The target is a bacterial cyclophilin-like domain-containing protein.

Target sequence: MPLMPQTTFAQQQTPSNGQERGMNISMLAGDKVVTFHLEDSATTRDFVAMLPLELRLEDYAATEKIGTLPRKLDVSGAAAGSTPVEGDIAYYAPWGNLAIYHKGFEYSPGLVRLGRIKSGIETIRKPGAVAVRFEVTKD

Starting nanobody, numbered sequentially along the chain: QVQLVESGGGLVRTGGSLRLSCAASGSLGEIFRTKWYRQAPGLQREWIATIVNEEFTGYASSVEGRFTGSRENEETVYLYLNNLEPEDTAVYYCEVGIKETKRTYWGQGTQVTVSS

In silico complex, binder last:
Amino acid sequence: MPLMPQTTFAQQQTPSNGQERGMNISMLAGDKVVTFHLEDSATTRDFVAMLPLELRLEDYAATEKIGTLPRKLDVSGAAAGSTPVEGDIAYYAPWGNLAIYHKGFEYSPGLVRLGRIKSGIETIRKPGAVAVRFEVTKD
Amino acid sequence: QVQLVESGGGLVRTGGSLRLSCAASGSLGEIFRTKWYRQAPGLQREWIATIVNEEFTGYASSVEGRFTGSRENEETVYLYLNNLEPEDTAVYYCEVGIKETKRTYWGQGTQVTVSS
């Protein structure tokens, strides 16, 4: 695949920073921190409205960690499905769970991409169930 | 050893229809998602459908509108093949994911042959 057909970053047409186009969140797992950037959508806003949130994450399919959310998220306007890649954080509507990918997987109907890992992916790759707390990133 | 069995293939004329089934032998557990693939001789296996339930399905553009998946029960899934064309001739495979074990299983395939 060739390089993206756009764009130089040399222009001064700066967009607003990420607060207007998304939100940063942190996942605390013991003394480890994983950070994510979430895109702005009905689904991500609904997820962020639940924070802070404690979950137990478990390994699934050798590609991801998952944790069941306490309620279903609003998927209005979401695509019918998505093809996850390493580093994606997503919501799987058929089961009502959060999914955090450390390997890619095939197209999945009902999978709503929320955003991406910014740092700490090794905590996601480490085998084993883990208790975590999600919160809006301070500052 | 638990087996996943596709059936319902056969010889059909252009414009005809078939119903493929994908069923687990023994107690695999609950199928949470079924994928269908096909492979014509000498070609790579092609994904054609993913069926989670009636609400969450996806189809390759080559079969969308003609093929429809449905879930019969926790152990059996169907794929309805309508308006078949000679280009649909292939061995059709299902691959299922099992909710309880988090494992996937492939069937051995069922032949579909569409004559002109």

Every structure and binding effect described here is computed, not measured.

## F32→I

What happens when F32→I puts an aliphatic side chain into the binder's CDR1?

Prediction: Predicted affinity falls sharply. F32 rests against the target's Y60 and W95, whereas the mutant cannot be placed on the target with confidence. A flat ring probably suits these aromatic neighbours better than branched isoleucine does.

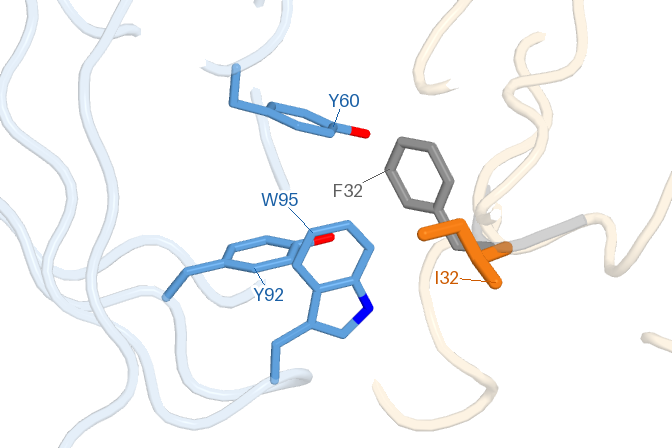
F32→I overlaid on the earlier pose near Y60, Y92 and W95, with the old side chain gray, the new one orange and target residues blue. These views use one predicted model apiece and draw its polar contacts as dashes; the text follows the consensus of the predictions, so the two can differ.

## G58→R

How does G58→R, in CDR2, affect the design?

Prediction: The mutant underperforms in silico. The glycine only grazes the target's Y107 and P109, and with arginine no reliable binding mode emerges. There may be too little room for a long side chain.

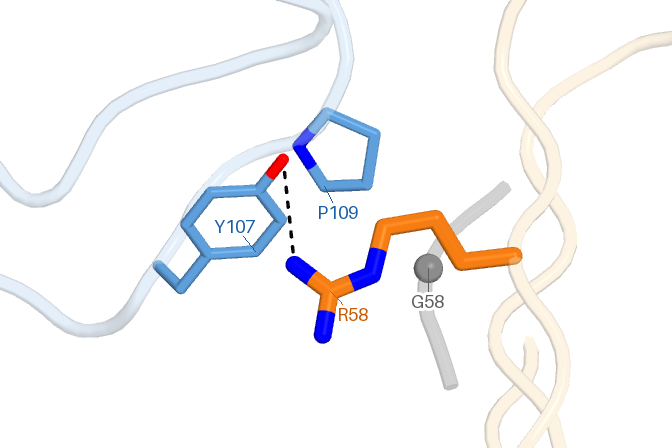
G58→R beside the target's Y107 and P109.

## V52→L

What does the extra carbon of V52→L do in CDR2?

Prediction: The modelled interaction gets much weaker. V52 sits against the target's P94, but with leucine the binder's position becomes uncertain. Both residues are hydrophobic, which points to size or shape as the cause.

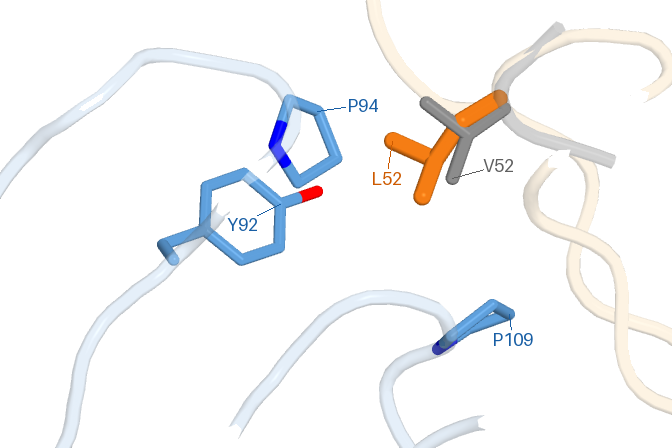
V52→L with the target's Y92, P94 and P109.

## R33→F

How does the binder respond to R33→F in CDR1?

Prediction: The replacement is predicted to be highly damaging. R33 forms a salt bridge with the target's E106, which phenylalanine cannot do, and the mutant has no dependable pose. Either the missing charge or the rigid ring could be responsible.

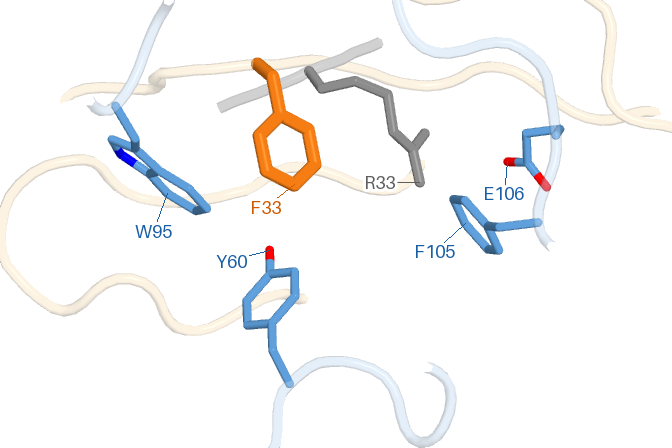
R33→F among the target's Y60, W95, F105 and E106.

## T57→I

What follows from T57→I, which makes CDR2 more hydrophobic?

Prediction: Predicted affinity rises, and this becomes the best design so far. Threonine and isoleucine alike only brush the target's P109. Elsewhere, the binder's framework residue W47 comes to lie against the target's Y107, while the binder's F32 loses its packing on Y60. The benefit may be indirect, through a small adjustment in how the binder sits.

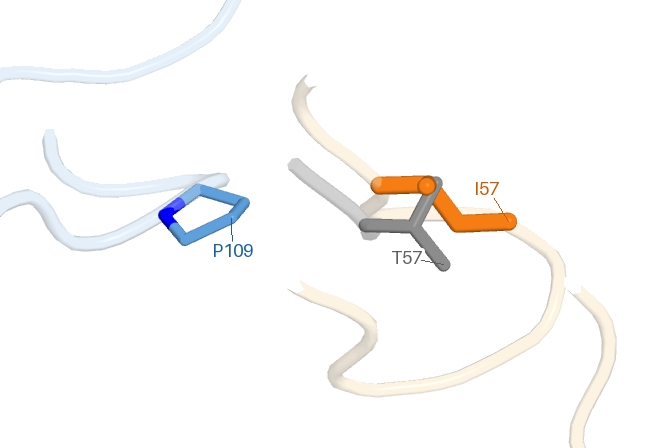
T57→I next to the target's P109.

## F56→I

With I57 in place, what is the effect of F56→I in CDR2?

Prediction: Predicted affinity is far lower. F56 covers the target's loop residues A93, P94, P109 and G110, and the isoleucine mutant finds no convincing placement. Prolines stack well against aromatic faces, and a smaller aliphatic group probably cannot span this patch.

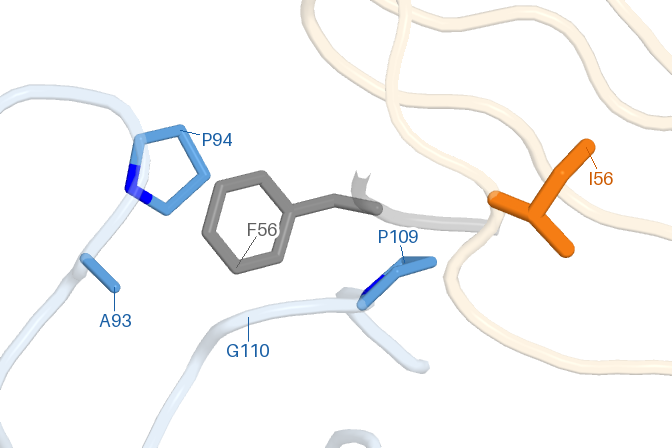
F56→I overlaid on the earlier pose, with the target's A93, P94, P109 and G110.

## K99→Y

How does K99→Y fare in CDR3?

Prediction: It underperforms in silico by a wide margin. K99 lies against the target's W95, while the mutant's binding mode is unresolved. Lysine's slender, flexible chain may follow the tryptophan surface in a way that tyrosine cannot.

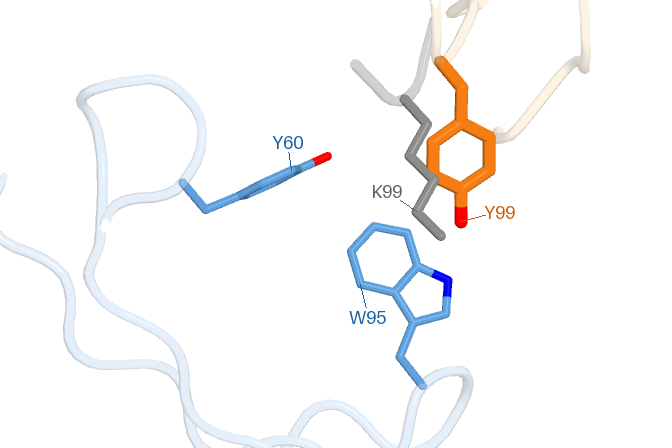
K99→Y overlaid on the earlier pose, with the target's Y60 and W95.

## V52→L with I57

What does V52→L do in the design that carries I57?

Prediction: Predicted affinity again drops steeply. Valine's contact with the target's P94 gives way to an uncertain pose, as before. The same result in both backgrounds suggests that leucine itself fits poorly.

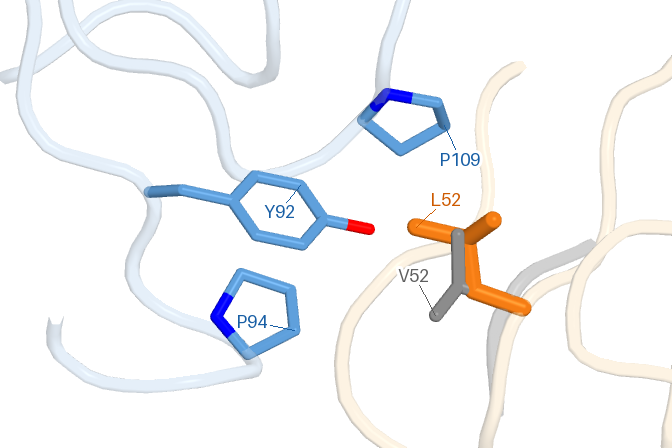
V52→L overlaid on the earlier pose, with the target's Y92, P94 and P109.

## I31→N

What comes of I31→N, a polar replacement in CDR1?

Prediction: The modelled interaction gets much stronger, and N31 joins I57 in the best design so far. I31 has no consistent contact with the target, and N31 only skims the target's W95, but the binder shifts as a whole. Its R33 now hydrogen-bonds to the target's Y60 and leans on W95, and its K35 meets the target's F105. The gain probably comes from this repositioning more than from any contact of the asparagine.

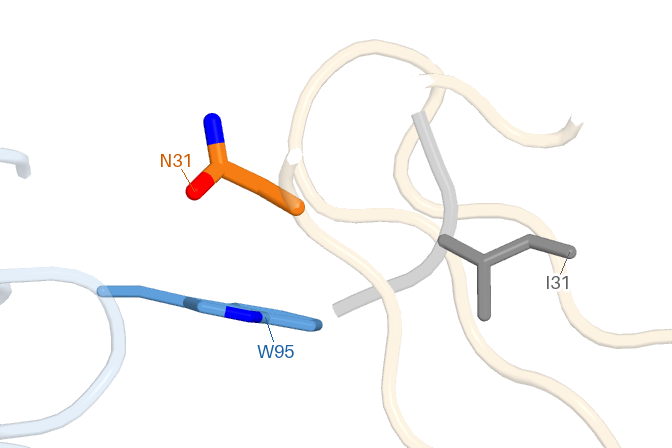
I31→N near the target's W95, with the old binder overlaid on the new pose.

## V52→I

How does V52→I, which keeps valine's branch point, compare?

Prediction: Predicted affinity is lower, so valine stays. Both side chains pack against the target's P94, and the contacts alone do not explain the drop. Together with the leucine results, it suggests a space that is snug for anything larger than valine.

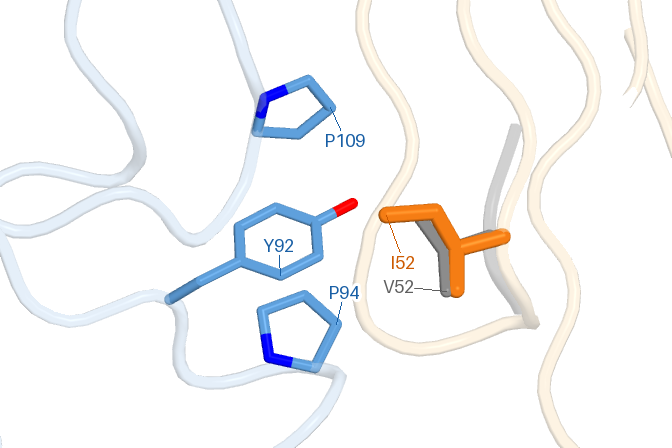
V52→I with the target's Y92, P94 and P109.

## F56→W

What does the larger ring of F56→W change?

Prediction: The replacement is predicted to be tolerated, with no clear gain, and F56 is kept. Tryptophan covers the target's A93, P94, P109 and G110 just as phenylalanine does. An aromatic face seems to matter more than its size.

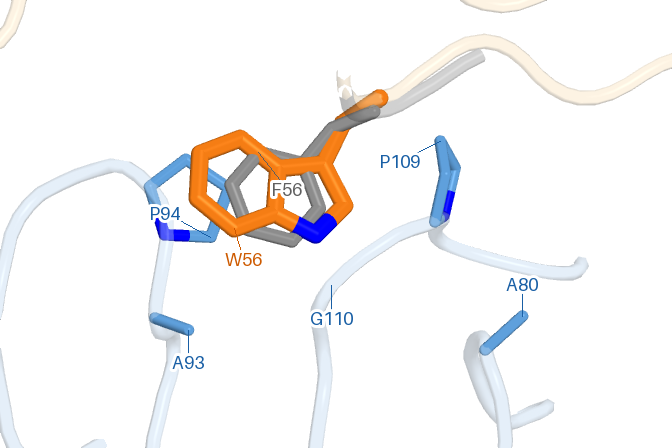
F56→W with the target's A80, A93, P94, P109 and G110.

## R33→A

What happens when R33→A cuts this CDR1 side chain back to a methyl group?

Prediction: Predicted affinity is about the same, and R33 remains. Arginine's hydrogen bond to the target's Y60 and its packing on W95 disappear, leaving alanine in faint contact with the target's Y92 and W95. In the shifted pose, arginine apparently contributes little overall, perhaps because confining a long, charged chain costs as much as its contacts return.

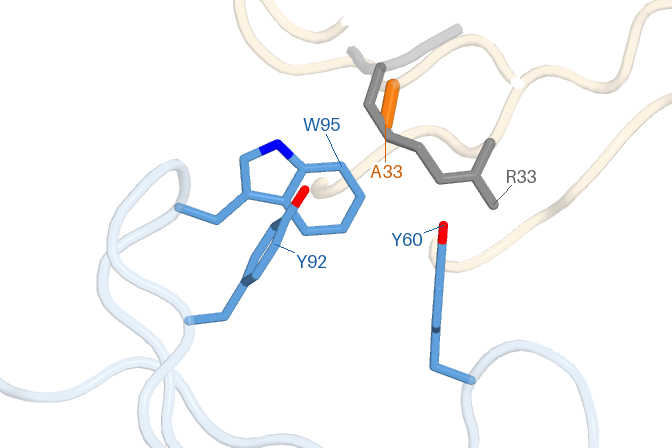
R33→A with the target's Y60, Y92 and W95.

## G58→L

How does the design take G58→L, a hydrophobic replacement in CDR2?

Prediction: The modelled interaction weakens greatly. Glycine lies just within reach of the target's Y107 and P109, and the leucine mutant cannot be positioned reliably. Since charged and hydrophobic residues both do poorly, the position may need glycine's small size or backbone freedom.

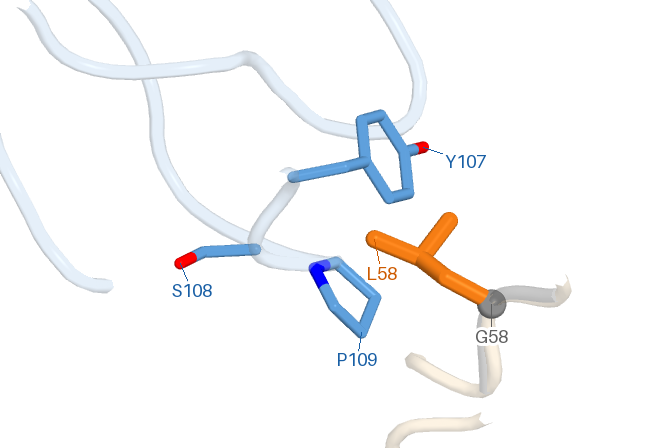
G58→L overlaid on the earlier pose, with the target's Y107, S108 and P109.

## R33→Y

What is the effect of R33→Y, which offers both a ring and a hydroxyl?

Prediction: Predicted affinity falls. Tyrosine keeps the hydrogen bond to the target's Y60 and the contact with W95, and also packs against Y60. However, the binder's F56 loses its contact with the target's A93. A bulky ring at 33 may nudge CDR2 out of place, which could also bear on the phenylalanine result.

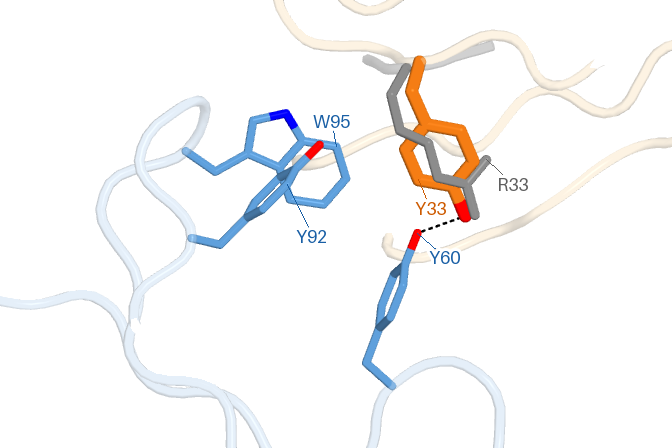
R33→Y with the target's Y60, Y92 and W95.

## R33→E

What does reversing the charge with R33→E do?

Prediction: The replacement is predicted to be advantageous, and the best design so far now carries N31, E33 and I57. Like arginine, glutamate hydrogen-bonds to the target's Y60 and rests on W95, but it also bonds to the target's Y92. A carboxylate is a good acceptor for tyrosine hydroxyls, which may explain the gain. This comes despite the target's E106 losing a salt bridge with the binder's K35 and a hydrogen bond with the binder's Y37.

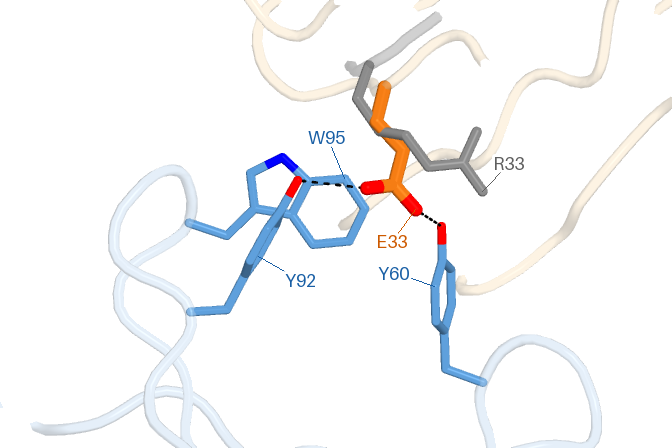
R33→E with the target's Y60, Y92 and W95.

## G97→Y

What results from adding a ring to CDR3 with G97→Y?

Prediction: The mutant heavily underperforms in silico. Tyrosine packs against the target's Y60 and W95, which glycine hardly reaches, and the binder's Y37 regains its hydrogen bond to the target's E106. But the binder's K99 loses a hydrogen bond to the W95 backbone, its K102 leaves the target's I66, and its T104 leaves Y60. The ring probably wedges the rest of CDR3 away from the surface.

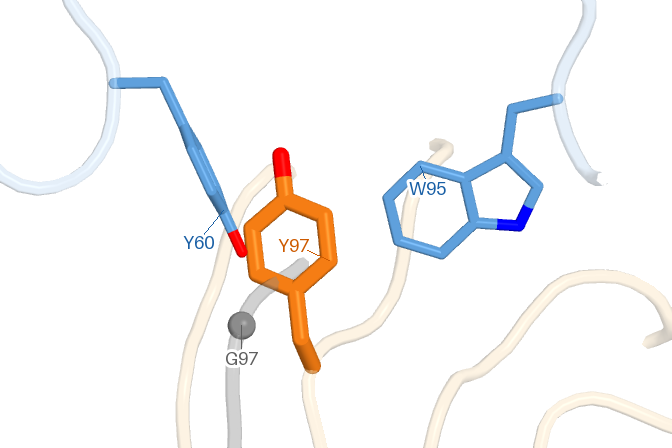
G97→Y with the target's Y60 and W95.

## F56→Y

How does the added hydroxyl of F56→Y play out?

Prediction: The modelled interaction is essentially unchanged, so phenylalanine stays. Tyrosine lies over the same target residues, A93, P94, P109 and G110. As with tryptophan, the ring appears to do the work.

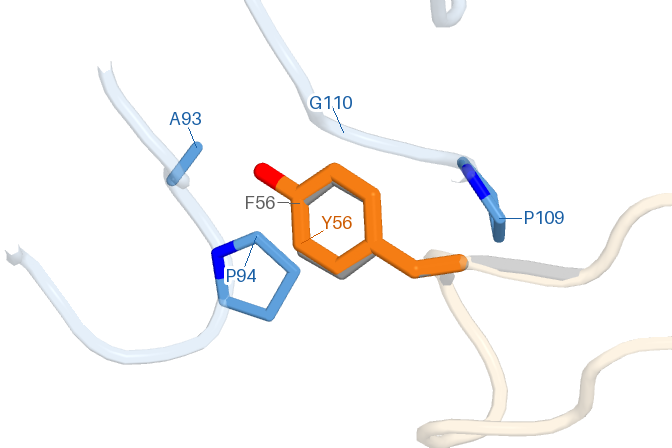
F56→Y with the target's A93, P94, P109 and G110.

## K99→T

What happens when K99→T shortens this CDR3 side chain?

Prediction: Predicted affinity falls a long way. Threonine still rests against the target's W95 but lacks lysine's hydrogen bond to that residue's backbone. With tyrosine also faring badly, lysine's reach, flexibility and charged tip seem to matter together.

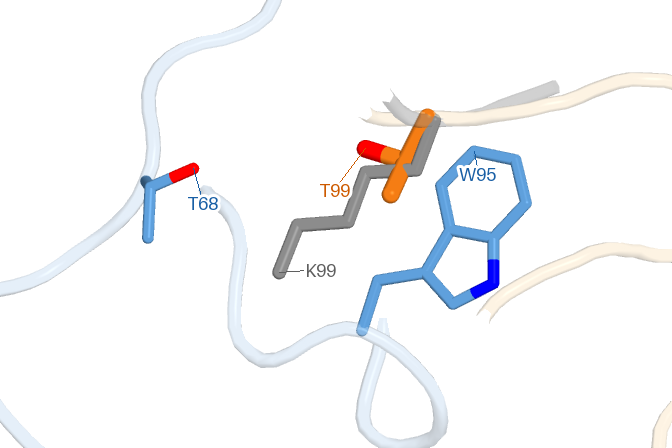
K99→T with the target's T68 and W95.

## The resulting design

The best design overall is I31→N + R33→E + T57→I. It far outperforms the starting nanobody in silico, and its interface is modelled with confidence.

Final sequence: QVQLVESGGGLVRTGGSLRLSCAASGSLGENFETKWYRQAPGLQREWIATIVNEEFIGYASSVEGRFTGSRENEETVYLYLNNLEPEDTAVYYCEVGIKETKRTYWGQGTQVTVSS

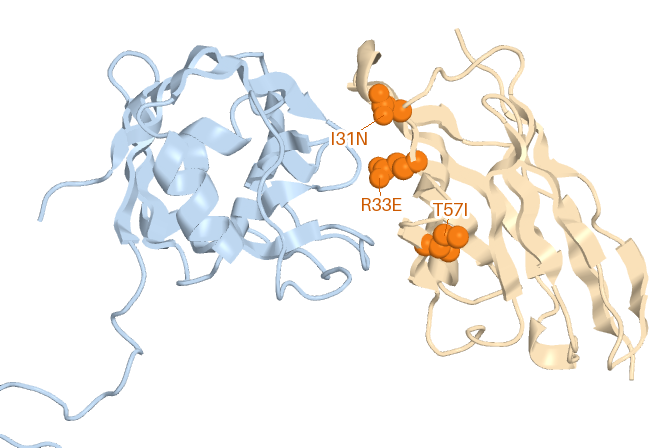
The final complex, with the target pale blue, the binder pale orange and the side chains that differ from the start as orange spheres.

## What this target wants

Around the target's Y60, Y92 and W95, the predictions favor glutamate at binder position 33 to accept hydrogen bonds, and lysine at 99 to lie along W95 and bond to its backbone. The binder's K102 adds a salt bridge to the target's E58 and packing on I66, while its T104 rests on the target's Y60 and A61, though neither binder position is varied here.

At the target's P94 and P109, the predictions favor an aromatic ring at binder position 56, whether phenylalanine, tyrosine or tryptophan, with a compact valine at 52. The binder's T50, W47 and K35 extend this surface across the target's P109, Y107, E106 and F105. Asparagine at 31 and isoleucine at 57 hardly reach the target, yet both raise predicted affinity, probably by influencing how the binder sits.

The predictions argue against bulky side chains in place of the binder's G58 or G97, larger ones at 52, rings at 33, isoleucine at 32 or 56, and tyrosine or threonine at 99. They favor a binder whose loops all settle on the target together over one that adds local packing at its neighbours' expense.